User: Here is a nanobody against the ribosomal silencing factor RsfS from an unclassified Elusimicrobiota bacterium. How does it sit?

Target: MENTTKKIAPITLAKEAARLFWGKKGKKIVVLNVHKLTTIADYIVIGTVESSVQMATVYDFIAAHFKQKGCFQIERQQTKVEQSPNWRIMDYGSVIVNIMTQPTREFYSLEKIWHKARKLTFR

Starting nanobody: QVQLVESGGGLVQPRGSLRLSCAASGFTISNAVISWYRQAPGKEREMVSTIIILIGWKNYSDSVKGRFTISRDNAKNTVYLHMNSLKPEDTAVYYCNAPNIAGDPWGQGTQVTVSS

Modelled complex:
């Protein structure tokens, strides 16, 4: 696959995603270093939204910001399909962002998946 | 149009095995979360297994750990539930669901019956 993320370190992308999430009033935002736990990504970002409107706002804000930096989600489908208002995943390769409502986050318990991952500060 | 279709259910003897399929159309499963649920008569629907396909992570309820295995075939756009060591308590309608896809799609279900 062509290189779509050139000069921005994965840790920087992860922390920027978290800060943008925070800026749109997201809650319980964590940045997890999963580099030693999986080969699929280096960082997982998880945050909680309280409404479908906030979900869309956070998603669009992160996507637009990264687009201006030349960072695009990895395209995995020929036909666009809208994601759920309860759980959206943004795949930037080395960084994967999960935007979830609180009930969905509790039900699927993503933090238990990554209980061994080191949490990073993102201020 | 987004759709999930389950298949592979049937009547099986205790300690038997079945493979259920969840075929997706209208979206690719490569960035989907796919969950299997089951519902026995008079009981609430319960989660059985979940796969987060993008990261290859799999989860199982305590009642099926060690007996059931979830897997995927991205080329066939299908998720499987391999059920081994079946017990009468596994009798239920099994559903698949994609909680991160718009509309929260569910299949119509496939009946699994384990005779005593």
């Amino acid at each position: 696959m062509e290189n779509t993320t050139k000069k921005i370190a994965p840790i920087t992308l992860a922390k920027e995603a978290a800060r943008l999430f925070w800026g749109k009033k997201g809650k319980k935002i964590v940045v997890l270093n999963v580099h030693k736990l999986t080969t699929i990504a280096d960082y997982i970002v998880i945050g909680t939204v309280e409404s479908s409107v906030q979900m869309a706002t956070v998603y669009d804000f992160i996507a637009a910001h990264f687009k201006q930096k030349g960072c695009f989600q990895i395209e995995r489908q020929q036909t666009k399909v809208e994601q759920s208002p309860n759980w959206r995943i943004m795949d930037y390769g080395s960084v994967i962002v999960n935007i979830m409502t609180q009930p969905t986050r509790e039900f699927y318990s993503l933090e238990k998946i990554w209980h061994k991952a080191r949490k990073l500060t993102f201020r | 149009q987004v759709q999930l279709v389950e298949s592979g259910g049937g009547l099986v003897q205790p300690r038997g095995s079945l493979r259920l399929s969840c075929a997706a159309s209208g979206f690719t499963i490569s960035n989907a979360v796919i969950s299997w649920y089951r519902q026995a008569p008079g009981k609430e629907r319960e989660m059985v297994s979940t796969i987060i396909i993008l990261i290859g992570w799999k989860n199982y309820s305590d009642s099926v750990k060690g007996r059931f295995t979830i897997s995927r075939d991205n080329a066939k756009n299908t998720v499987y539930l391999h059920m081994n060591s079946l017990k009468p308590e596994d009798t239920a309608v099994y559903y698949c669901n994609a909680p991160n896809i718009a509309g929260d799609p569910w299949g119509q279900g496939t009946q699994v019956t384990v005779s005593s």

Reply: All structures and binding outcomes here come from computation, not experiment. Numbering runs sequentially along each chain, without an antibody scheme. Mutations are in the nanobody, and the residues they touch are the target's.

CDR2 lies against a largely hydrophobic target patch including Ile40, Ile96 and Trp114. CDR3 makes backbone hydrogen bonds to target Glu82 and Ser84, CDR1 reaches Arg76, and the framework meets Phe107 and Tyr108. This design is the first incumbent, the one each mutant faces until it is replaced.

User: Leu54 touches target Asp91 and Ile96, and Ile55 touches Ile40 and Trp114. What is the expected effect of leucine 54 to tryptophan with isoleucine 55 to valine?

Reply: It is expected to diminish binding greatly. No reliable pose emerges, so neither mutation can be singled out.

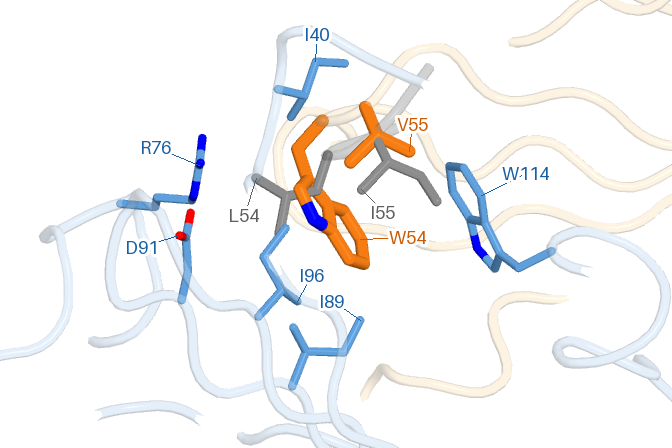
Leucine 54 to tryptophan and isoleucine 55 to valine near target Asp91, Ile96 and Trp114, with old side chains gray, new ones orange and target residues blue. Dashes in these pictures mark polar contacts in a single prediction; a bond that most other predictions lack is treated as absent in the text.

User: Ile101 grazes target Val81, Glu82 and Ser84. Is isoleucine 101 to tyrosine a gain, a loss or neutral?

Reply: A predicted loss. Tyr101 rests on Val81, but Pro99 leaves target Trp87 and Ala102 leaves Gln83. The ring may unsettle CDR3.

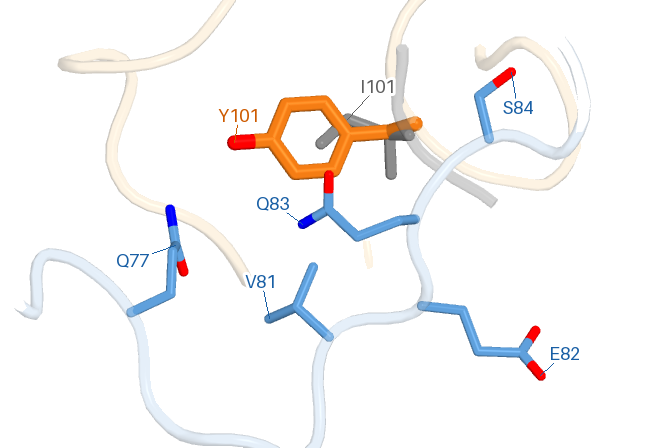
Isoleucine 101 to tyrosine beside target Val81, Glu82 and Ser84.

User: Does that same tyrosine reduce affinity when paired with leucine 54 to proline, at the Asp91 and Ile96 contact?

Reply: Yes, predicted affinity falls, and the pose is uncertain. Tyr101 already loses alone, so proline's share is unknown.

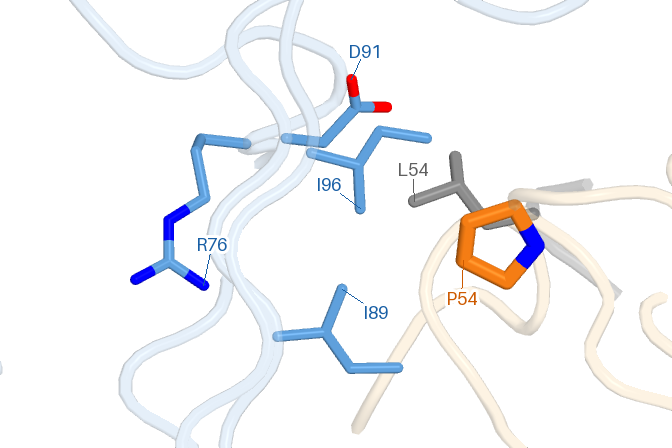
Leucine 54 to proline near target Asp91 and Ile96.

User: Val33 and Pro99 both touch target Trp87, and Pro99 also meets Tyr108 and Ser84. What should valine 33 to arginine with proline 99 to phenylalanine do?

Reply: Binding is expected to weaken, with no dependable pose. Two larger side chains may crowd Trp87.

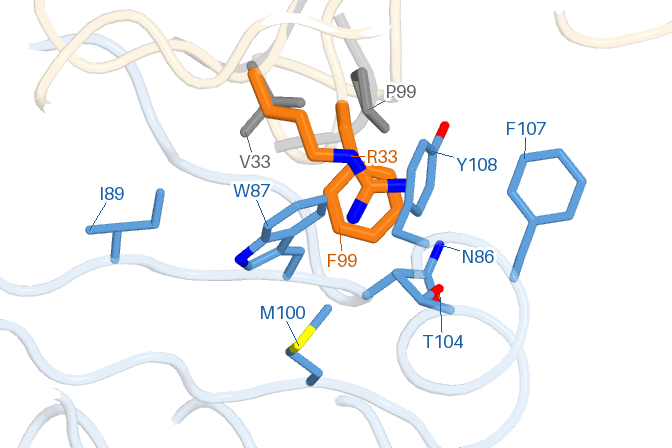
Valine 33 to arginine and proline 99 to phenylalanine, laid onto the earlier pose near target Trp87 and Tyr108.

User: How would you label leucine 54 to tyrosine alone, again at Asp91 and Ile96?

Reply: A computed loss. Tyr54 keeps Asp91 and reaches Arg76 and Ile89, but gives up Ile96, which leucine probably fits better.

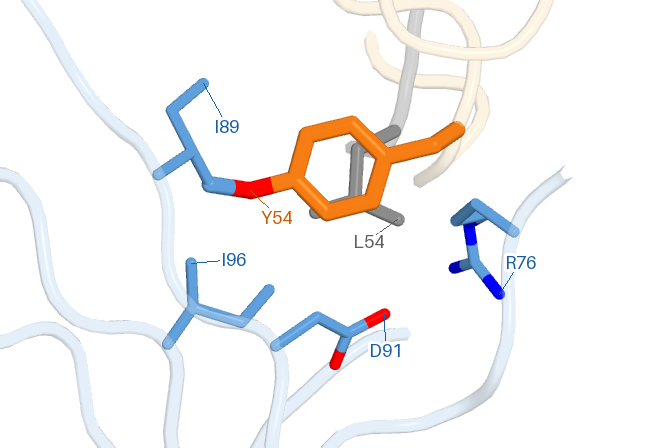
Leucine 54 to tyrosine among target Arg76, Ile89, Asp91 and Ile96.

User: Gly56 has no steady contact. Does glycine 56 to valine reduce affinity?

Reply: No, predicted affinity stays about the same. Val56 touches target Ile40 and a few contacts appear elsewhere, without clear benefit. The starting design remains the incumbent.

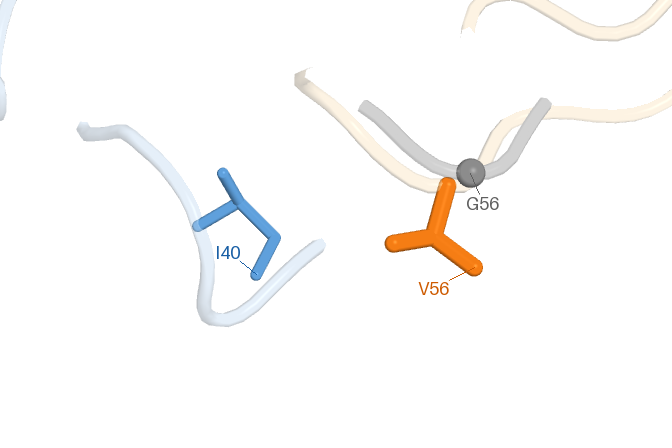
Glycine 56 to valine beside target Ile40.

User: Ile55 sits on Ile40 and Trp114, while Ile101 only brushes the target. What do you expect from isoleucine 55 to phenylalanine with isoleucine 101 to alanine?

Reply: They are expected to enhance binding, and this becomes the incumbent. Phe55 contacts target Ile44, Ile96 and Trp114, plausibly filling the hydrophobic patch better. Ala101 hardly touches anything, while nearby Asp104 gains a hydrogen bond to target Asn86 and Ala102 loses its bond to Glu82. The credit cannot be divided.

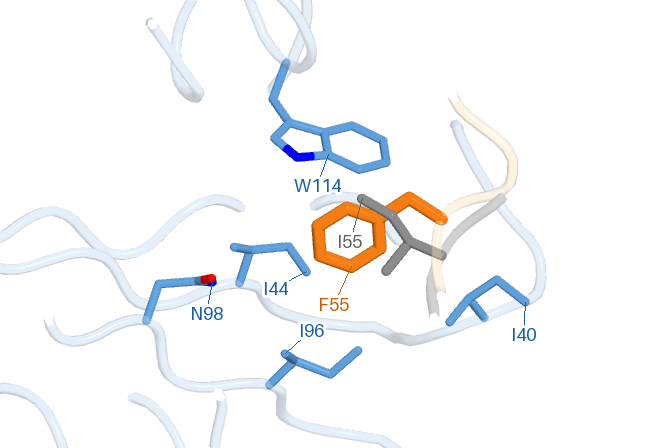
Isoleucine 55 to phenylalanine among target Ile44, Ile96 and Trp114.

User: Thr28 now lacks a steady partner, and Phe55 has those three. Gain, loss or neutral for threonine 28 to aspartate with phenylalanine 55 to tryptophan?

Reply: A predicted loss. Asp28 skims target Gln77 and Gln78. Trp55 reaches Ile40 and Leu110 but loses Ile44, perhaps being too bulky to sit as phenylalanine does.

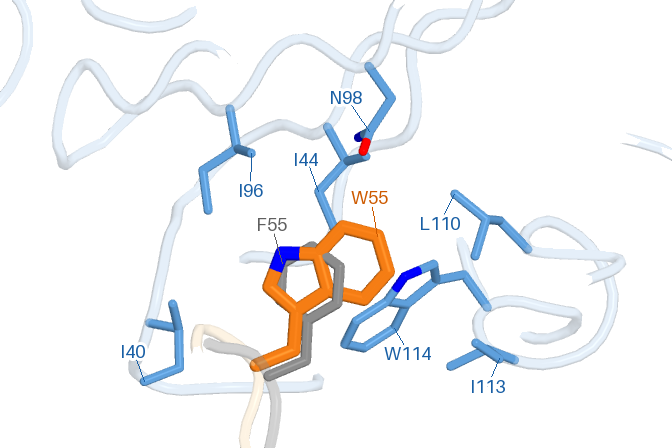
Phenylalanine 55 to tryptophan near target Ile40, Ile44, Leu110 and Trp114.

User: Trp57 touches target Ile113. Does tryptophan 57 to tyrosine, with threonine 28 to aspartate again, reduce affinity?

Reply: No, it raises predicted affinity, and both mutations enter the incumbent. Tyr57 keeps Ile113, Asp28 settles against target Arg76, and Ser30 gains a hydrogen bond to that arginine. Negative charge plausibly suits the spot, though neither mutation is isolated. This also points suspicion at Trp55 in the previous mutant.

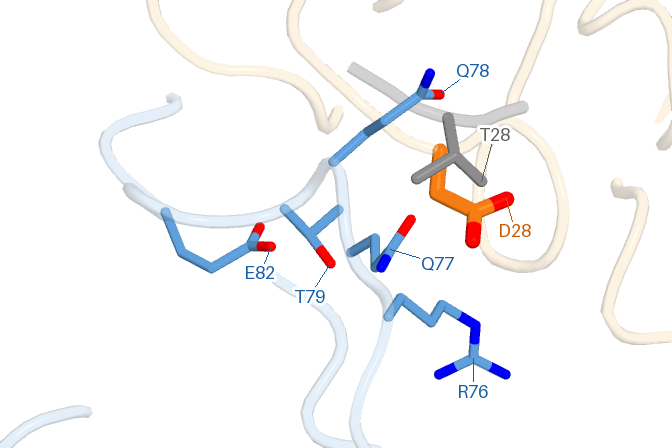
Threonine 28 to aspartate near target Arg76 and Gln77.

User: Phe55 now touches Ile44, Ile96, Leu110 and Trp114. What is the expected effect of phenylalanine 55 to glutamine?

Reply: Binding is expected to fall sharply. Gln55 forms a hydrogen bond to target Asn98 but loses the hydrophobic packing, which one polar contact apparently cannot replace.

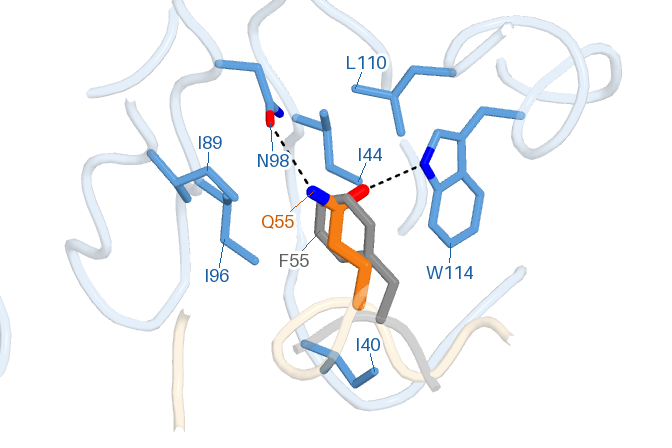
Phenylalanine 55 to glutamine near target Ile96, Asn98 and Trp114.

User: Leu54 still meets Asp91 and Ile96, and Pro99 meets Ser84, Trp87 and Tyr108. Label leucine 54 to arginine with proline 99 to alanine.

Reply: A large predicted loss. Arg54 forms a salt bridge with Asp91 but lies near the positive target Arg76, which loses its contacts with Asp28 and Ser30. Ala99 keeps only Tyr108. Repulsion and lost packing could both contribute.

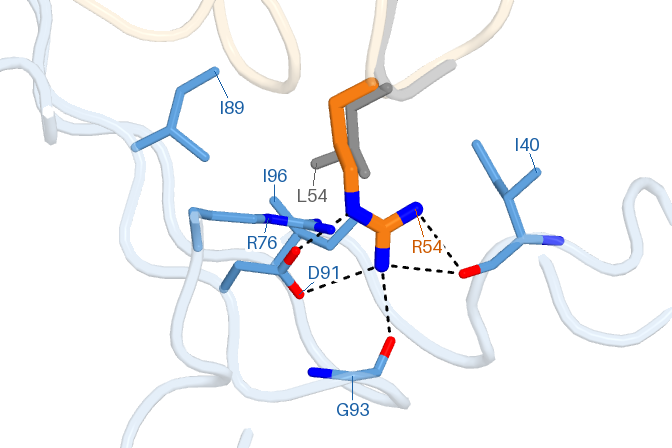
Leucine 54 to arginine near target Arg76, Asp91 and Ile96.

User: Does phenylalanine 55 to tyrosine, in that same hydrophobic patch, reduce affinity?

Reply: No, computed affinity rises, making this the incumbent. Tyr55 keeps Ile44, Ile96, Leu110 and Trp114 and adds a hydrogen bond to Asn98. Compared with glutamine, this suggests the bond pays when the ring's packing is preserved.

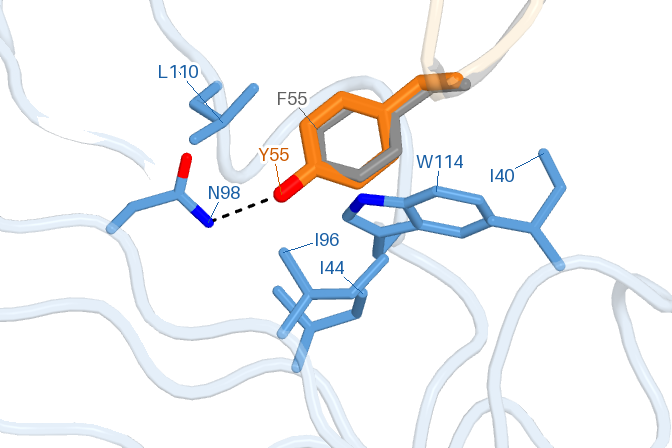
Phenylalanine 55 to tyrosine among target Ile44, Ile96, Asn98 and Trp114.

User: Tyr57 rests on Ile113 and Asn100 on Trp87. What should tyrosine 57 to histidine with asparagine 100 to arginine do?

Reply: They are expected to diminish binding greatly. Both contacts survive, and Arg100 adds a salt bridge with target Glu82. However, Ser35 loses its hydrogen bond to target Tyr108 and Tyr37 leaves Phe107, so the nanobody may shift unfavorably.

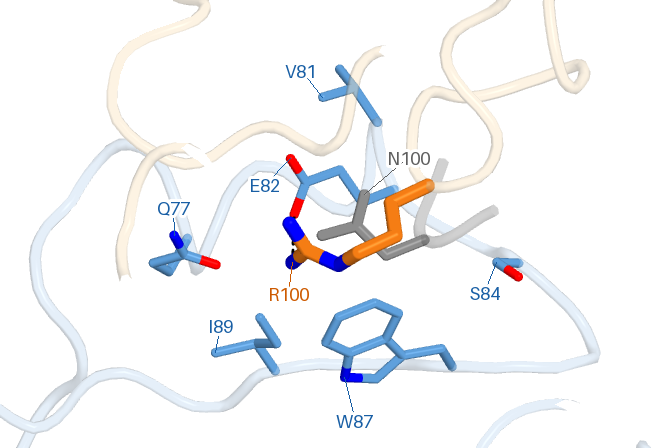
Asparagine 100 to arginine near target Glu82, Trp87 and Ile89.

User: Ser35 bonds to Tyr108, and Ile52 leans on Trp87. How would you label serine 35 to leucine with isoleucine 52 to lysine?

Reply: A large computed loss, with no trustworthy pose. Leucine lacks the bonding hydroxyl and lysine brings charge to a hydrophobic contact, so either could be responsible.

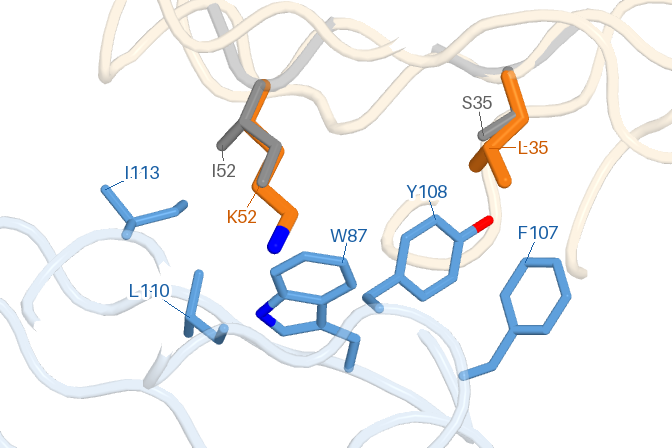
Serine 35 to leucine and isoleucine 52 to lysine, laid onto the earlier pose near target Trp87 and Tyr108.

User: Phe27 brushes target Gln78, Lys80 and Val81, and Leu54 now touches Ile40, Asp91 and Ile96. Does phenylalanine 27 to leucine with leucine 54 to tyrosine reduce affinity?

Reply: Yes, predicted affinity drops steeply. Leu27 makes no steady contact. Tyr54 hydrogen-bonds to Arg76 and Asp91 but abandons both isoleucines, and Ser30 loses Arg76. This echoes the loss with Tyr54 alone, though Leu27 may contribute.

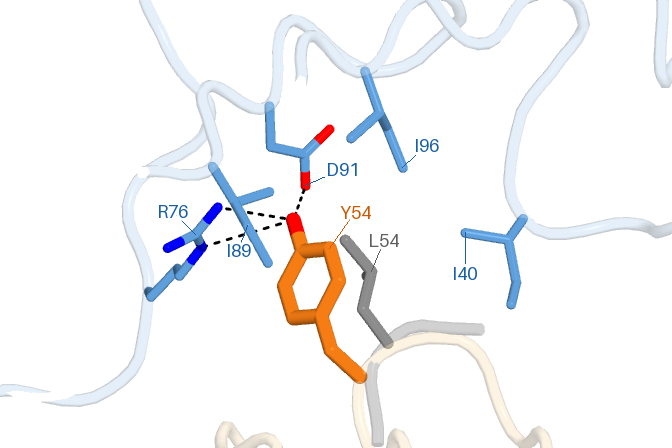
Leucine 54 to tyrosine near target Ile40, Arg76, Asp91 and Ile96.

User: What do you expect from phenylalanine 27 to leucine with valine 33 to arginine, which alters a Trp87 contact?

Reply: Much weaker predicted binding, in a different pose. Leu27 grazes target Thr39, while Arg33 bonds to Thr39 and the Ile40 backbone and forms a salt bridge with Asp91. Arginine may not fit beside Trp87, although it is never tried alone.

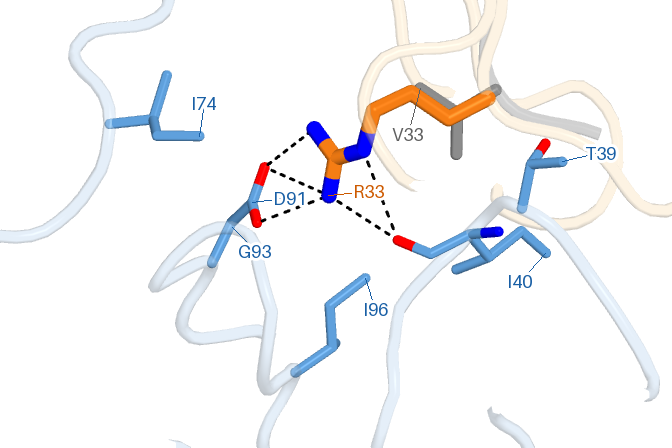
Valine 33 to arginine near target Thr39, Ile40 and Asp91, with the old binder laid onto the new pose.

User: Ser30 bonds to Arg76, and Tyr57 touches Ile113. Gain, loss or neutral for serine 30 to arginine with tyrosine 57 to asparagine?

Reply: A large predicted loss. Arg30 finds no steady partner, possibly repelled by Arg76. Asn57 still touches Ile113, but Tyr37 slips off Phe107 and Pro99 off Trp87.

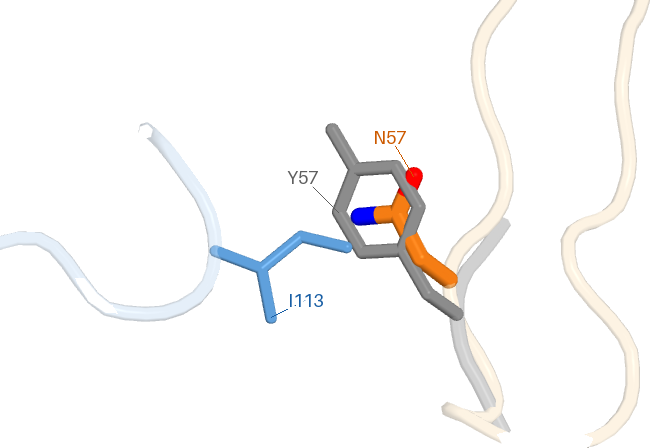
Tyrosine 57 to asparagine beside target Ile113.

User: Which design is best overall?

Reply: The incumbent carrying threonine 28 to aspartate, isoleucine 55 to tyrosine, tryptophan 57 to tyrosine and isoleucine 101 to alanine. It is predicted to bind far better than the start, with a confidently modelled interface.

Final nanobody: QVQLVESGGGLVQPRGSLRLSCAASGFDISNAVISWYRQAPGKEREMVSTIIILYGYKNYSDSVKGRFTISRDNAKNTVYLHMNSLKPEDTAVYYCNAPNAAGDPWGQGTQVTVSS

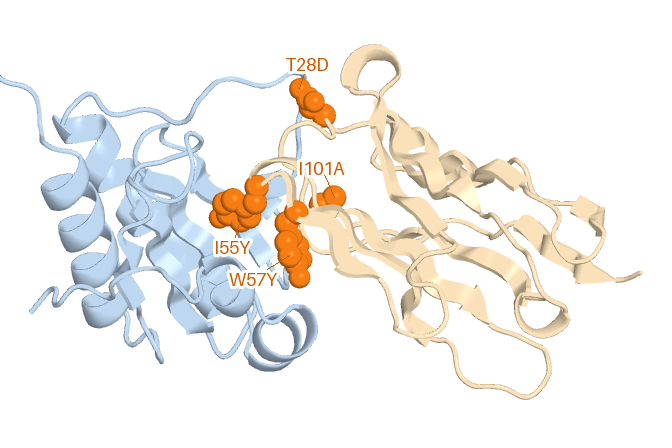
The final complex, with the target pale blue, the nanobody pale orange and side chains that differ from the start as orange spheres.

User: What does this target want from a binder?

Reply: The predictions most clearly favor tyrosine at nanobody position 55, packing against target Ile44, Ile96, Leu110 and Trp114 while bonding to Asn98. They also favor leucine at 54 against Ile96.

With less certainty, since the evidence comes from paired mutations, they favor tyrosine at 57 on Ile113, a small residue at 101, and Asp28 and Ser30 beside target Arg76. The best design also keeps nonpolar Val33, Ile52 and Pro99 around target Trp87, Ser35 bonded to Tyr108, and Tyr37 on Phe107.

They disfavor bulky rings at 54 and 101, positive charge near Arg76 or Trp87, and trading hydrophobic packing for a new hydrogen bond or salt bridge.